Designing a nanobody against a ribosome-associated heat shock protein

The target is a Thermotogota ribosome-associated heat shock protein implicated in recycling the 50S subunit, or possibly one domain of it.

Target sequence: MRLDKFLKTNRIIKRRTVAQEVAKAGLVKKDGRILKPSYEVKPGDILEVSYGRRTLKILVTDDMKYQILEERFRGDEDEESN

Starting nanobody, numbered sequentially along the chain: QVQLVESGGGLVQAGGSLRLSCAASGSISSNNLMGWYRQAPGKQRELVAAIKTNGETYYADSVKGRFTISRDNAKNTVYLQMNSLKPGDTAVYYCNLRLLGSPSSTFYWGQGTQVTVSS

Computed backbone of the complex, before any changes:
Amino acid sequence: MRLDKFLKTNRIIKRRTVAQEVAKAGLVKKDGRILKPSYEVKPGDILEVSYGRRTLKILVTDDMKYQILEERFRGDEDEESN
Amino acid sequence: QVQLVESGGGLVQAGGSLRLSCAASGSISSNNLMGWYRQAPGKQRELVAAIKTNGETYYADSVKGRFTISRDNAKNTVYLQMNSLKPGDTAVYYCNLRLLGSPSSTFYWGQGTQVTVSS
């Protein structure tokens, strides 16, 4: 499954075109490496997704869903979540 | 620096059991993920099981009900109890440690331990 589709299907990023833009901006990483929107997501991948002031670290599961490993925010009280 | 040392691999008959251990040494943050990946010859490395410091676990579908991951946080050691082993479980098993409280992708791999399941 493409990274952009994965992010949209799992509602990590609501719109697929936004998911493509976020990945192209270098805001989706695996093991410190920036992933292209076309990256083929695999079970066991640990991805870091930065969008807005929110950063998620996730574990990709066998059903092409995910578990949240960590969720971080830049320290503004009124910042919207990703 | 952090080092991971795997142990417990070997040769076992199908239906048998093995217990893998991975000890992490060095300075390790209290919020981390430890787990096991495996790689058979000619195949991609795949996640087998993982466990967070808080005890939350993940298992690959292929090992659910047969493998149990556990950890001793005081020793920074993760264990994989492998029961009902099948020839398809034959692989090099790699320990992985990922620090979760870091803003970057800080992670470590062990050197691997061979598991061979004969029919």

All structures here are models, and every effect on binding is predicted from them rather than measured.

1. Q: The starting nanobody is the reference until a variant improves on it. What happens when it takes L33P, T57I and L99R?

A: Computed binding goes down. In the reference, L33 of CDR1 packs against target L69, while binder T57 and L99 only graze target Q67 and K57, respectively. The variant has no reliable pose. Proline may disturb the backbone at a hydrophobic contact, but the three swaps cannot be judged separately.

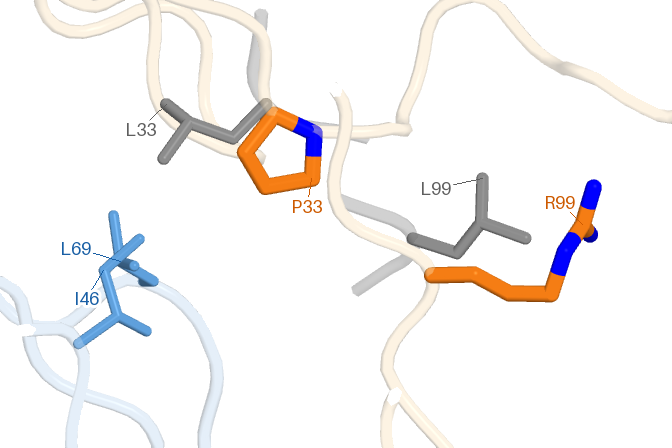
L33P and L99R are overlaid on the reference pose near target I46 and L69, with old side chains gray, new ones orange and target residues blue. Here and below, any dashes link polar atoms that lie close in one sampled model; a bond that most other predictions lack is treated as absent in the text.

2. Q: What does Y58P do in the binder's CDR2?

A: It sends computed binding sharply down, and the model cannot place the variant with confidence. Y58 rests on target L59 and T61 and hydrogen-bonds to target D62, including its backbone. Proline offers neither the aromatic face nor the hydroxyl, and probably strains the local backbone too.

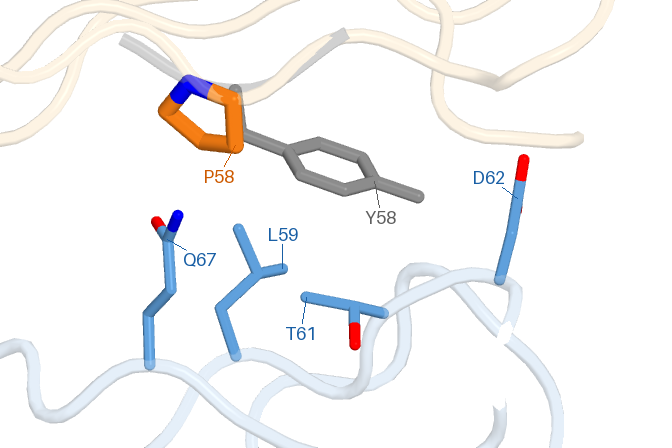
Y58P is overlaid on the reference pose beside target L59, T61, D62 and Q67.

3. Q: How does the binder fare with L100F, P103G and F107Y in CDR3?

A: Computed binding goes down, with no dependable pose to inspect. In the reference, L100 lies against target L69 and F107 against target D31, while P103 has no lasting contact. A ring may fit poorly at 100, or glycine may loosen the loop, but neither idea is tested alone.

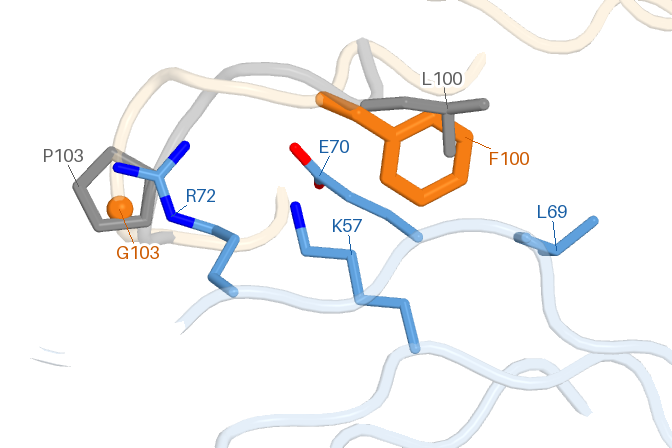
L100F and P103G are overlaid on the reference pose near target K57, L69, E70 and R72.

4. Q: What comes of pairing K52Y in CDR2 with S102Q in CDR3?

A: The pair takes computed binding a long way down and leaves the pose uncertain. Binder K52 both packs on target L69 and hydrogen-bonds to its backbone, whereas S102 merely brushes target R72. Lysine is the likelier loss, since a rigid tyrosine would struggle to imitate its flexible stem and amino tip.

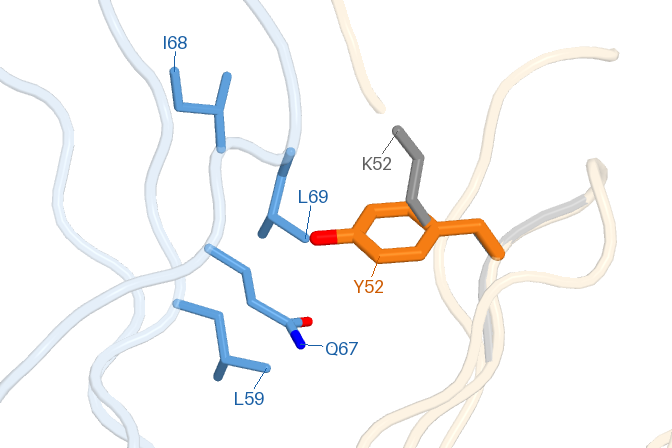
K52Y is overlaid on the reference pose beside target L59, Q67, I68 and L69.

5. Q: What if binder positions 33 and 58 both become phenylalanine, through L33F and Y58F?

A: Computed binding goes down steeply, and no convincing pose emerges. F58 keeps the ring but lacks the hydroxyl available for bonding to target D62. F33 brings extra bulk to the spot where leucine meets target L69. Either change could be responsible.

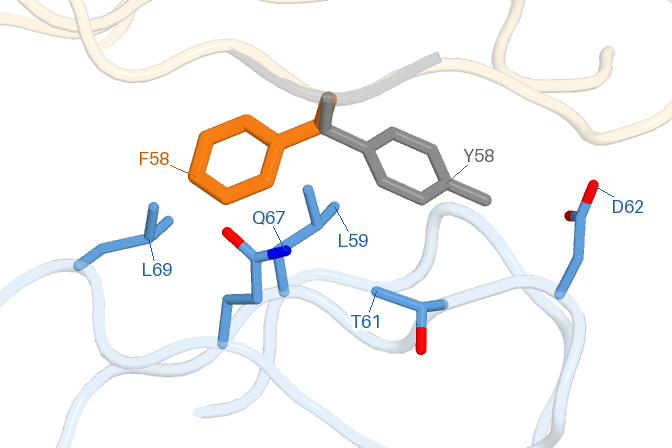
Y58F is shown with target L59, T61, D62, Q67 and L69.

6. Q: How does S104W in CDR3 affect the binder?

A: This swap alone drives computed binding far down. In the reference, the backbone of S104 hydrogen-bonds to target K57, so the loop runs close to a target strand. The variant cannot be positioned reliably, perhaps because tryptophan is too large for that close approach.

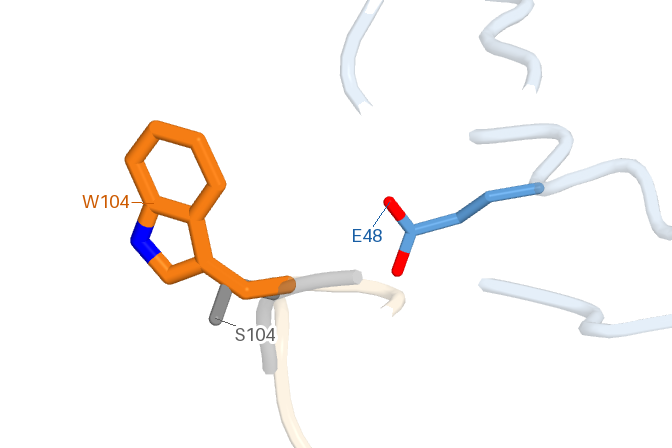
S104W is overlaid on the reference pose near target E48.

7. Q: What is the effect of S105T, one position further along CDR3?

A: Computed binding stays about level. S105 only skims target D31 and G32, and T105 has no persistent contact in a somewhat shifted pose. This side chain seems to contribute little, and the starting nanobody remains the reference.

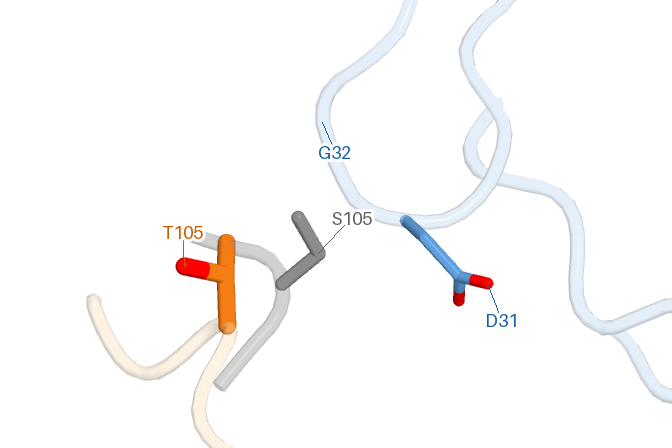
S105T is shown with target D31 and G32.

8. Q: What happens when CDR3 takes G101D, S102E and F107N?

A: Computed binding goes up, and this variant becomes the reference. The pose shifts. Where glycine had only a faint contact, D101 forms a salt bridge with target R72, although it also sits near the like-charged target E70. E102 moves from grazing target R72 to bonding target K57 through its backbone. N107 touches target D31 more lightly than phenylalanine did.

Elsewhere, new hydrogen bonds join binder N31 to target E70, the binder's L100 backbone to target K57, and binder S104 to the backbone of target G32. The loop appears better seated, though this variant cannot show which swap matters.

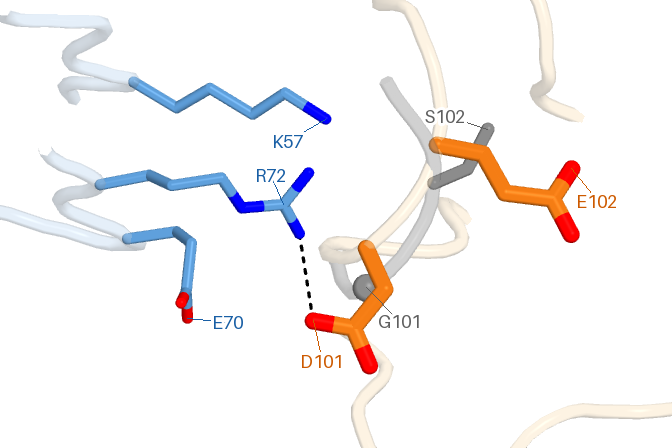
G101D and S102E are shown with target K57, E70 and R72.

9. Q: How does the new reference respond to L100P?

A: Computed binding goes down heavily, leaving no trustworthy pose. L100 now both packs on target L69 and makes a backbone hydrogen bond to target K57. Proline lacks an amide hydrogen and restricts backbone shape, so it could spoil both roles.

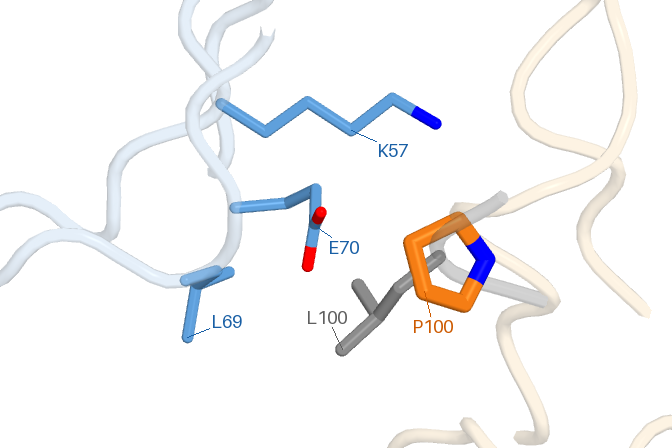
L100P is overlaid on the reference pose near target K57, L69 and E70.

10. Q: What follows from L33Y together with L100N?

A: A large drop in computed binding follows, and the pose is unresolved. Both binder leucines lie against target L69. Replacing one with a bulky ring and the other with a polar amide plausibly breaks up this hydrophobic cluster, and may also dislodge the backbone bond to target K57.

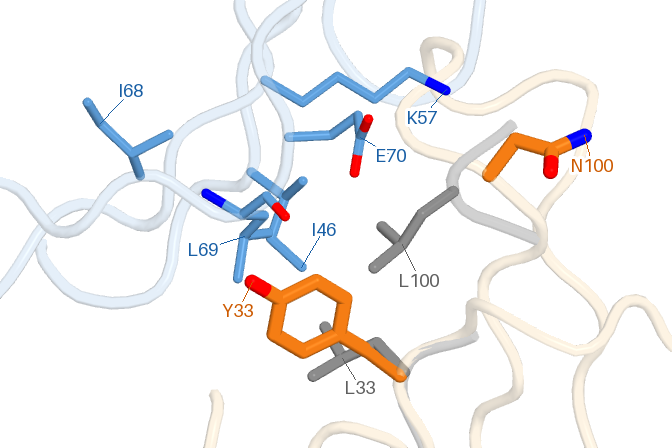
L33Y and L100N are overlaid on the reference pose near target I46, K57, I68, L69 and E70.

11. Q: What if D101G and E102S restore the original residues at those CDR3 positions?

A: Computed binding hardly moves, although the binder adopts a different pose. G101 loses the salt bridge to target R72 and just reaches target D62, while S102 has no steady contact in place of the bond to target K57. Only F107N now separates this variant from the start, which suggests that it supplies much of the gain in variant 8. The reference keeps D101 and E102.

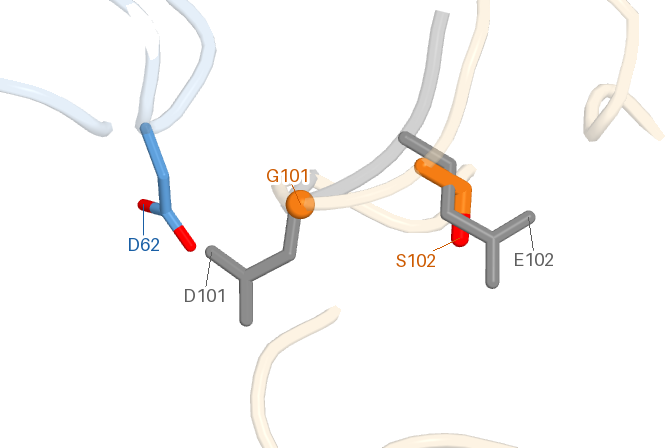
D101G and E102S are shown near target D62, with the reference binder laid onto the new pose.

12. Q: What does E102T do by itself?

A: Computed binding goes down. T102 preserves the backbone bond to target K57, but binder S104 loses its bond to the backbone of target G32 and its packing on target E48. Binder D101 also leaves the vicinity of target E70. The branched threonine may reshape the loop, so that the cost falls on its neighbours.

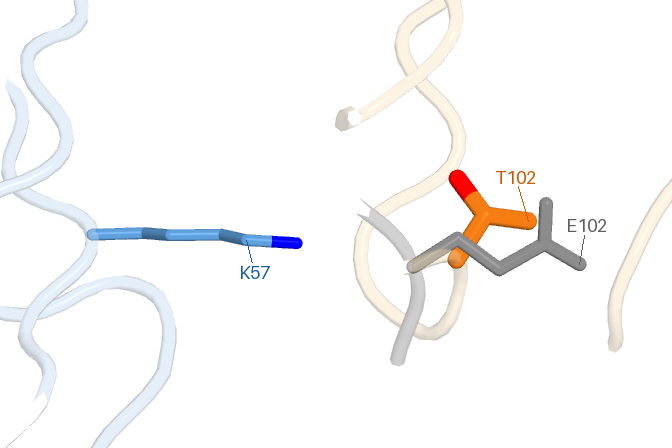
E102T is shown with target K57.

13. Q: How do R98M, E102W and P103H work together in CDR3?

A: They bring computed binding down. M98 still packs on target I46 but cannot make arginine's salt bridge to target D31. W102 spreads across target E48, T55 to K57 and E70 to R72, while H103 loses proline's slight contact with target K57.

The backbone bond to target K57 passes from binder position 102 to D101, and framework Y37 bonds to the backbone of target G44. Binder S104, however, loses its hydrogen bonds to target G32 and E48. A broader contact surface does not ensure a better prediction.

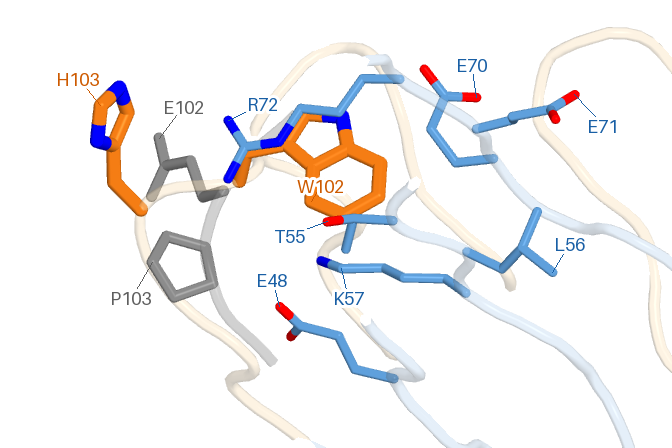
E102W and P103H are shown with target E48, T55, L56, K57, E70, E71 and R72.

14. Q: What is the result of L33I, D101E and E102R?

A: Computed binding goes far down, and the model settles on no clear pose. Isoleucine alters the shape facing target L69, and glutamate lengthens the partner of target R72. Arginine at 102 puts positive charge near target K57, which could be repulsive. Their separate effects are unknown.

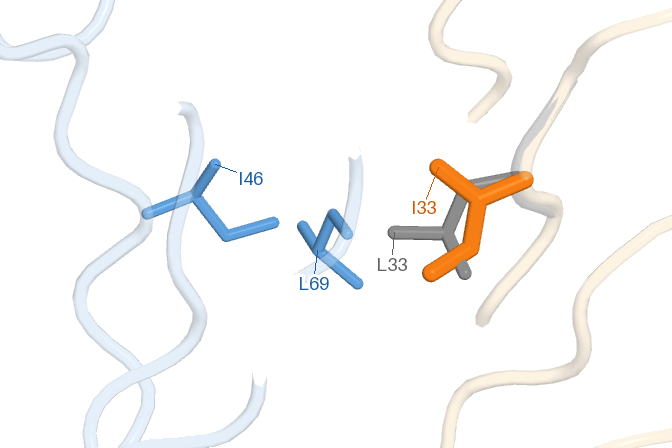
L33I is overlaid on the reference pose near target I46 and L69.

15. Q: Where do R98H, L100T and N107T leave the binder?

A: They leave computed binding down on the reference. H98 retains the packing on target I46 without the salt bridge to target D31. T100 keeps leucine's contacts with target K57 and L69, and T107 still grazes target D31.

Binder Y37 gains a hydrogen bond and packing at target G44, but binder K52 loses its bond to target L69, and binder S104 its bonds to target G32 and E48. These indirect losses may outweigh the gain.

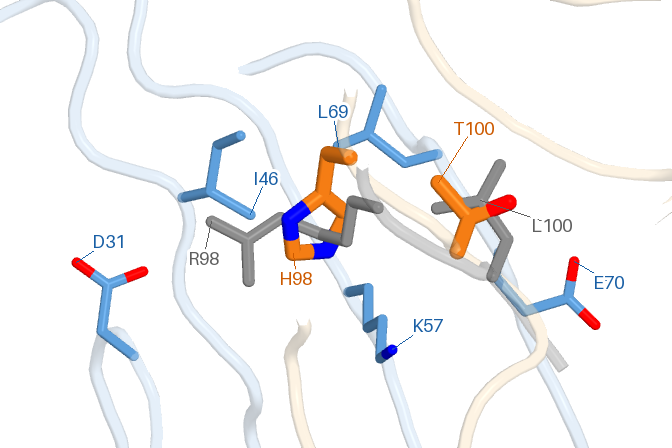
L100T and R98H are shown with target D31, I46, K57, L69 and E70.

16. Q: What does R98Y do on its own?

A: Computed binding is essentially unchanged, so the reference stands. Y98 packs on target I46 and gives up the salt bridge to target D31, which now accepts a hydrogen bond from binder N107. Binder Y37 bonds to the backbone of target G44, while binder S104 loses its bond to target G32 and its packing on target E48. The salt bridge thus appears replaceable.

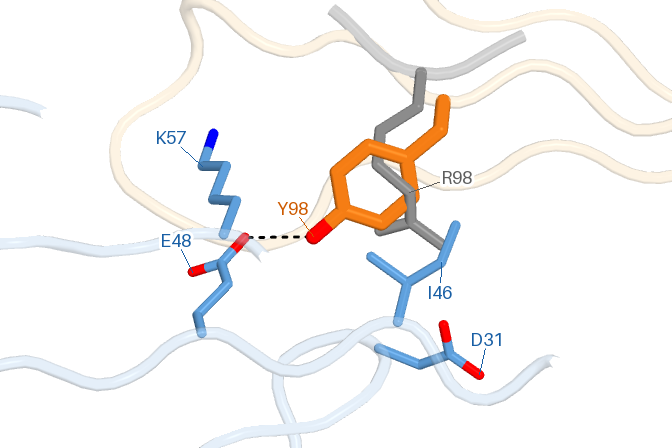
R98Y is shown with target D31, I46, E48 and K57.

17. Q: What happens with P103R, S104D and N107H in CDR3?

A: Computed binding goes down. R103 finds no steady partner where proline brushed target K57. Serine at 104 hydrogen-bonds to target G32 and E48, but D104 only grazes E48, possibly because the two negative charges repel. H107 packs on target D31 and binder Y37 gains a bond to target G44, apparently without compensating.

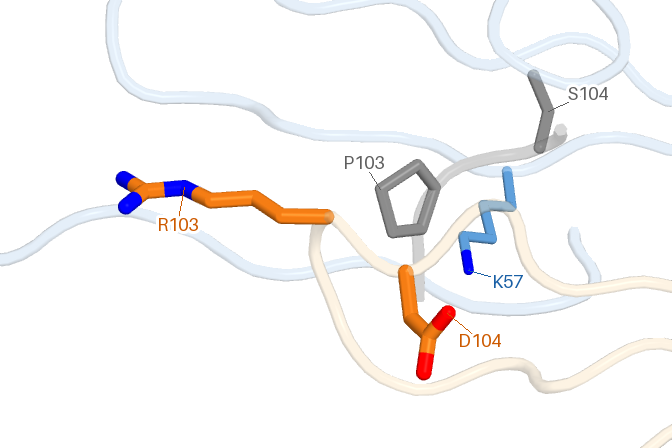
S104D and P103R are shown near target K57, with the reference binder laid onto the new pose.

18. Q: How does R98Y fare when joined by L99N?

A: Computed binding goes up, and both swaps enter the reference. Y98 trades the salt bridge to target D31 for a hydrogen bond to target E48 and still packs on target I46. Binder Y37 bonds to and packs on target G44, and the binder's S105 backbone bonds to target E48. Binder S104 loosens its hold on target G32 and E48, and binder D61 stops packing on target D62.

Since R98Y alone is neutral, L99N seems to make the difference in this pairing. N99 touches target K57 as lightly as leucine did, so its own contacts do not explain why.

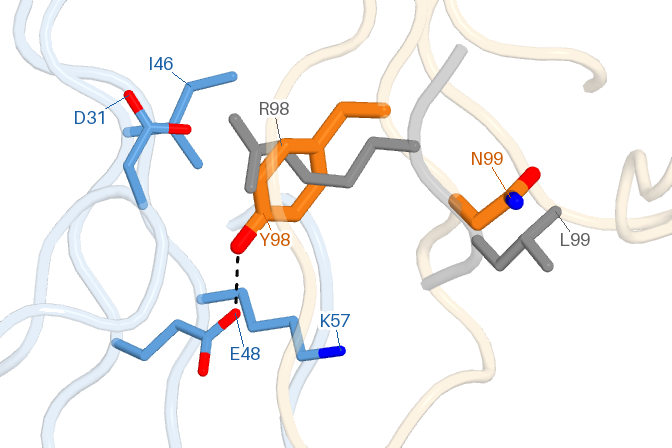
R98Y and L99N are shown with target D31, I46, E48 and K57.

19. Q: What does S104N do to this reference?

A: Computed binding goes up, and the swap is kept. By now S104 only skims target K29, G32 and E48. N104 hydrogen-bonds to target K29 and, through its backbone, to target E48, while binder Y98 and S105 give up their bonds to E48. Asparagine probably suits this spot between opposite charges because it reaches further than serine yet remains compact and neutral.

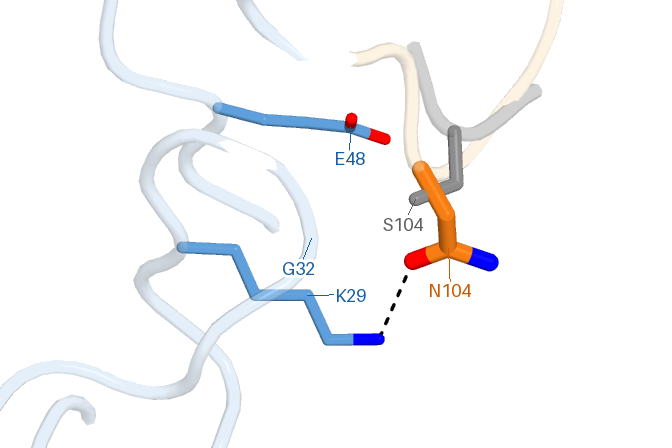
S104N is shown with target K29, G32 and E48.

Variant 19 is the best design overall, carrying R98Y, L99N, G101D, S102E, S104N and F107N, all in CDR3. Its computed binding is far above that of the start, and its modelled interface is moderately confident.

Final sequence: QVQLVESGGGLVQAGGSLRLSCAASGSISSNNLMGWYRQAPGKQRELVAAIKTNGETYYADSVKGRFTISRDNAKNTVYLQMNSLKPGDTAVYYCNLYNLDEPNSTNYWGQGTQVTVSS

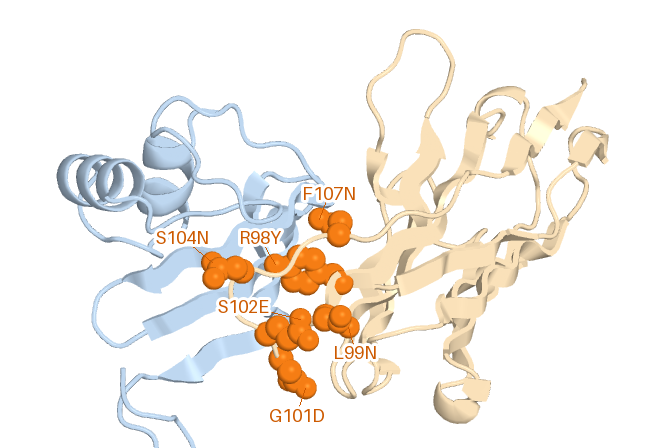
The final complex shows the target in pale blue, the binder in pale orange and the side chains that differ from the start as orange spheres.

What the predictions favor is a binder that covers the hydrophobic side chains of the target's strands and hydrogen-bonds around them. Target L69 is central, met by binder L33, K52, Y58 and L100. The models support leucine at 33 and 100, lysine at 52 for its bond to the target backbone, and tyrosine at 58, which also covers target L59 and Q67. Framework Y37 and L47 lie against target G44. Target I46 needs a packing partner at binder position 98, where tyrosine does well alongside N99.

Around this core, the predictions favor a CDR3 whose backbone reaches target K57 from positions 100 and 102, with neutral amides at the edges. Binder N104 serves target K29 and E48, binder N107 serves target D31, and binder N31 in CDR1 serves target E70. The salt bridges seen along the way appear optional.

The predictions argue against proline at binder positions 58 and 100, threonine at 102 and tryptophan at 104. Replacing L33 or K52, or placing an acid at 104, also looks risky, though those swaps appear only in combination with others.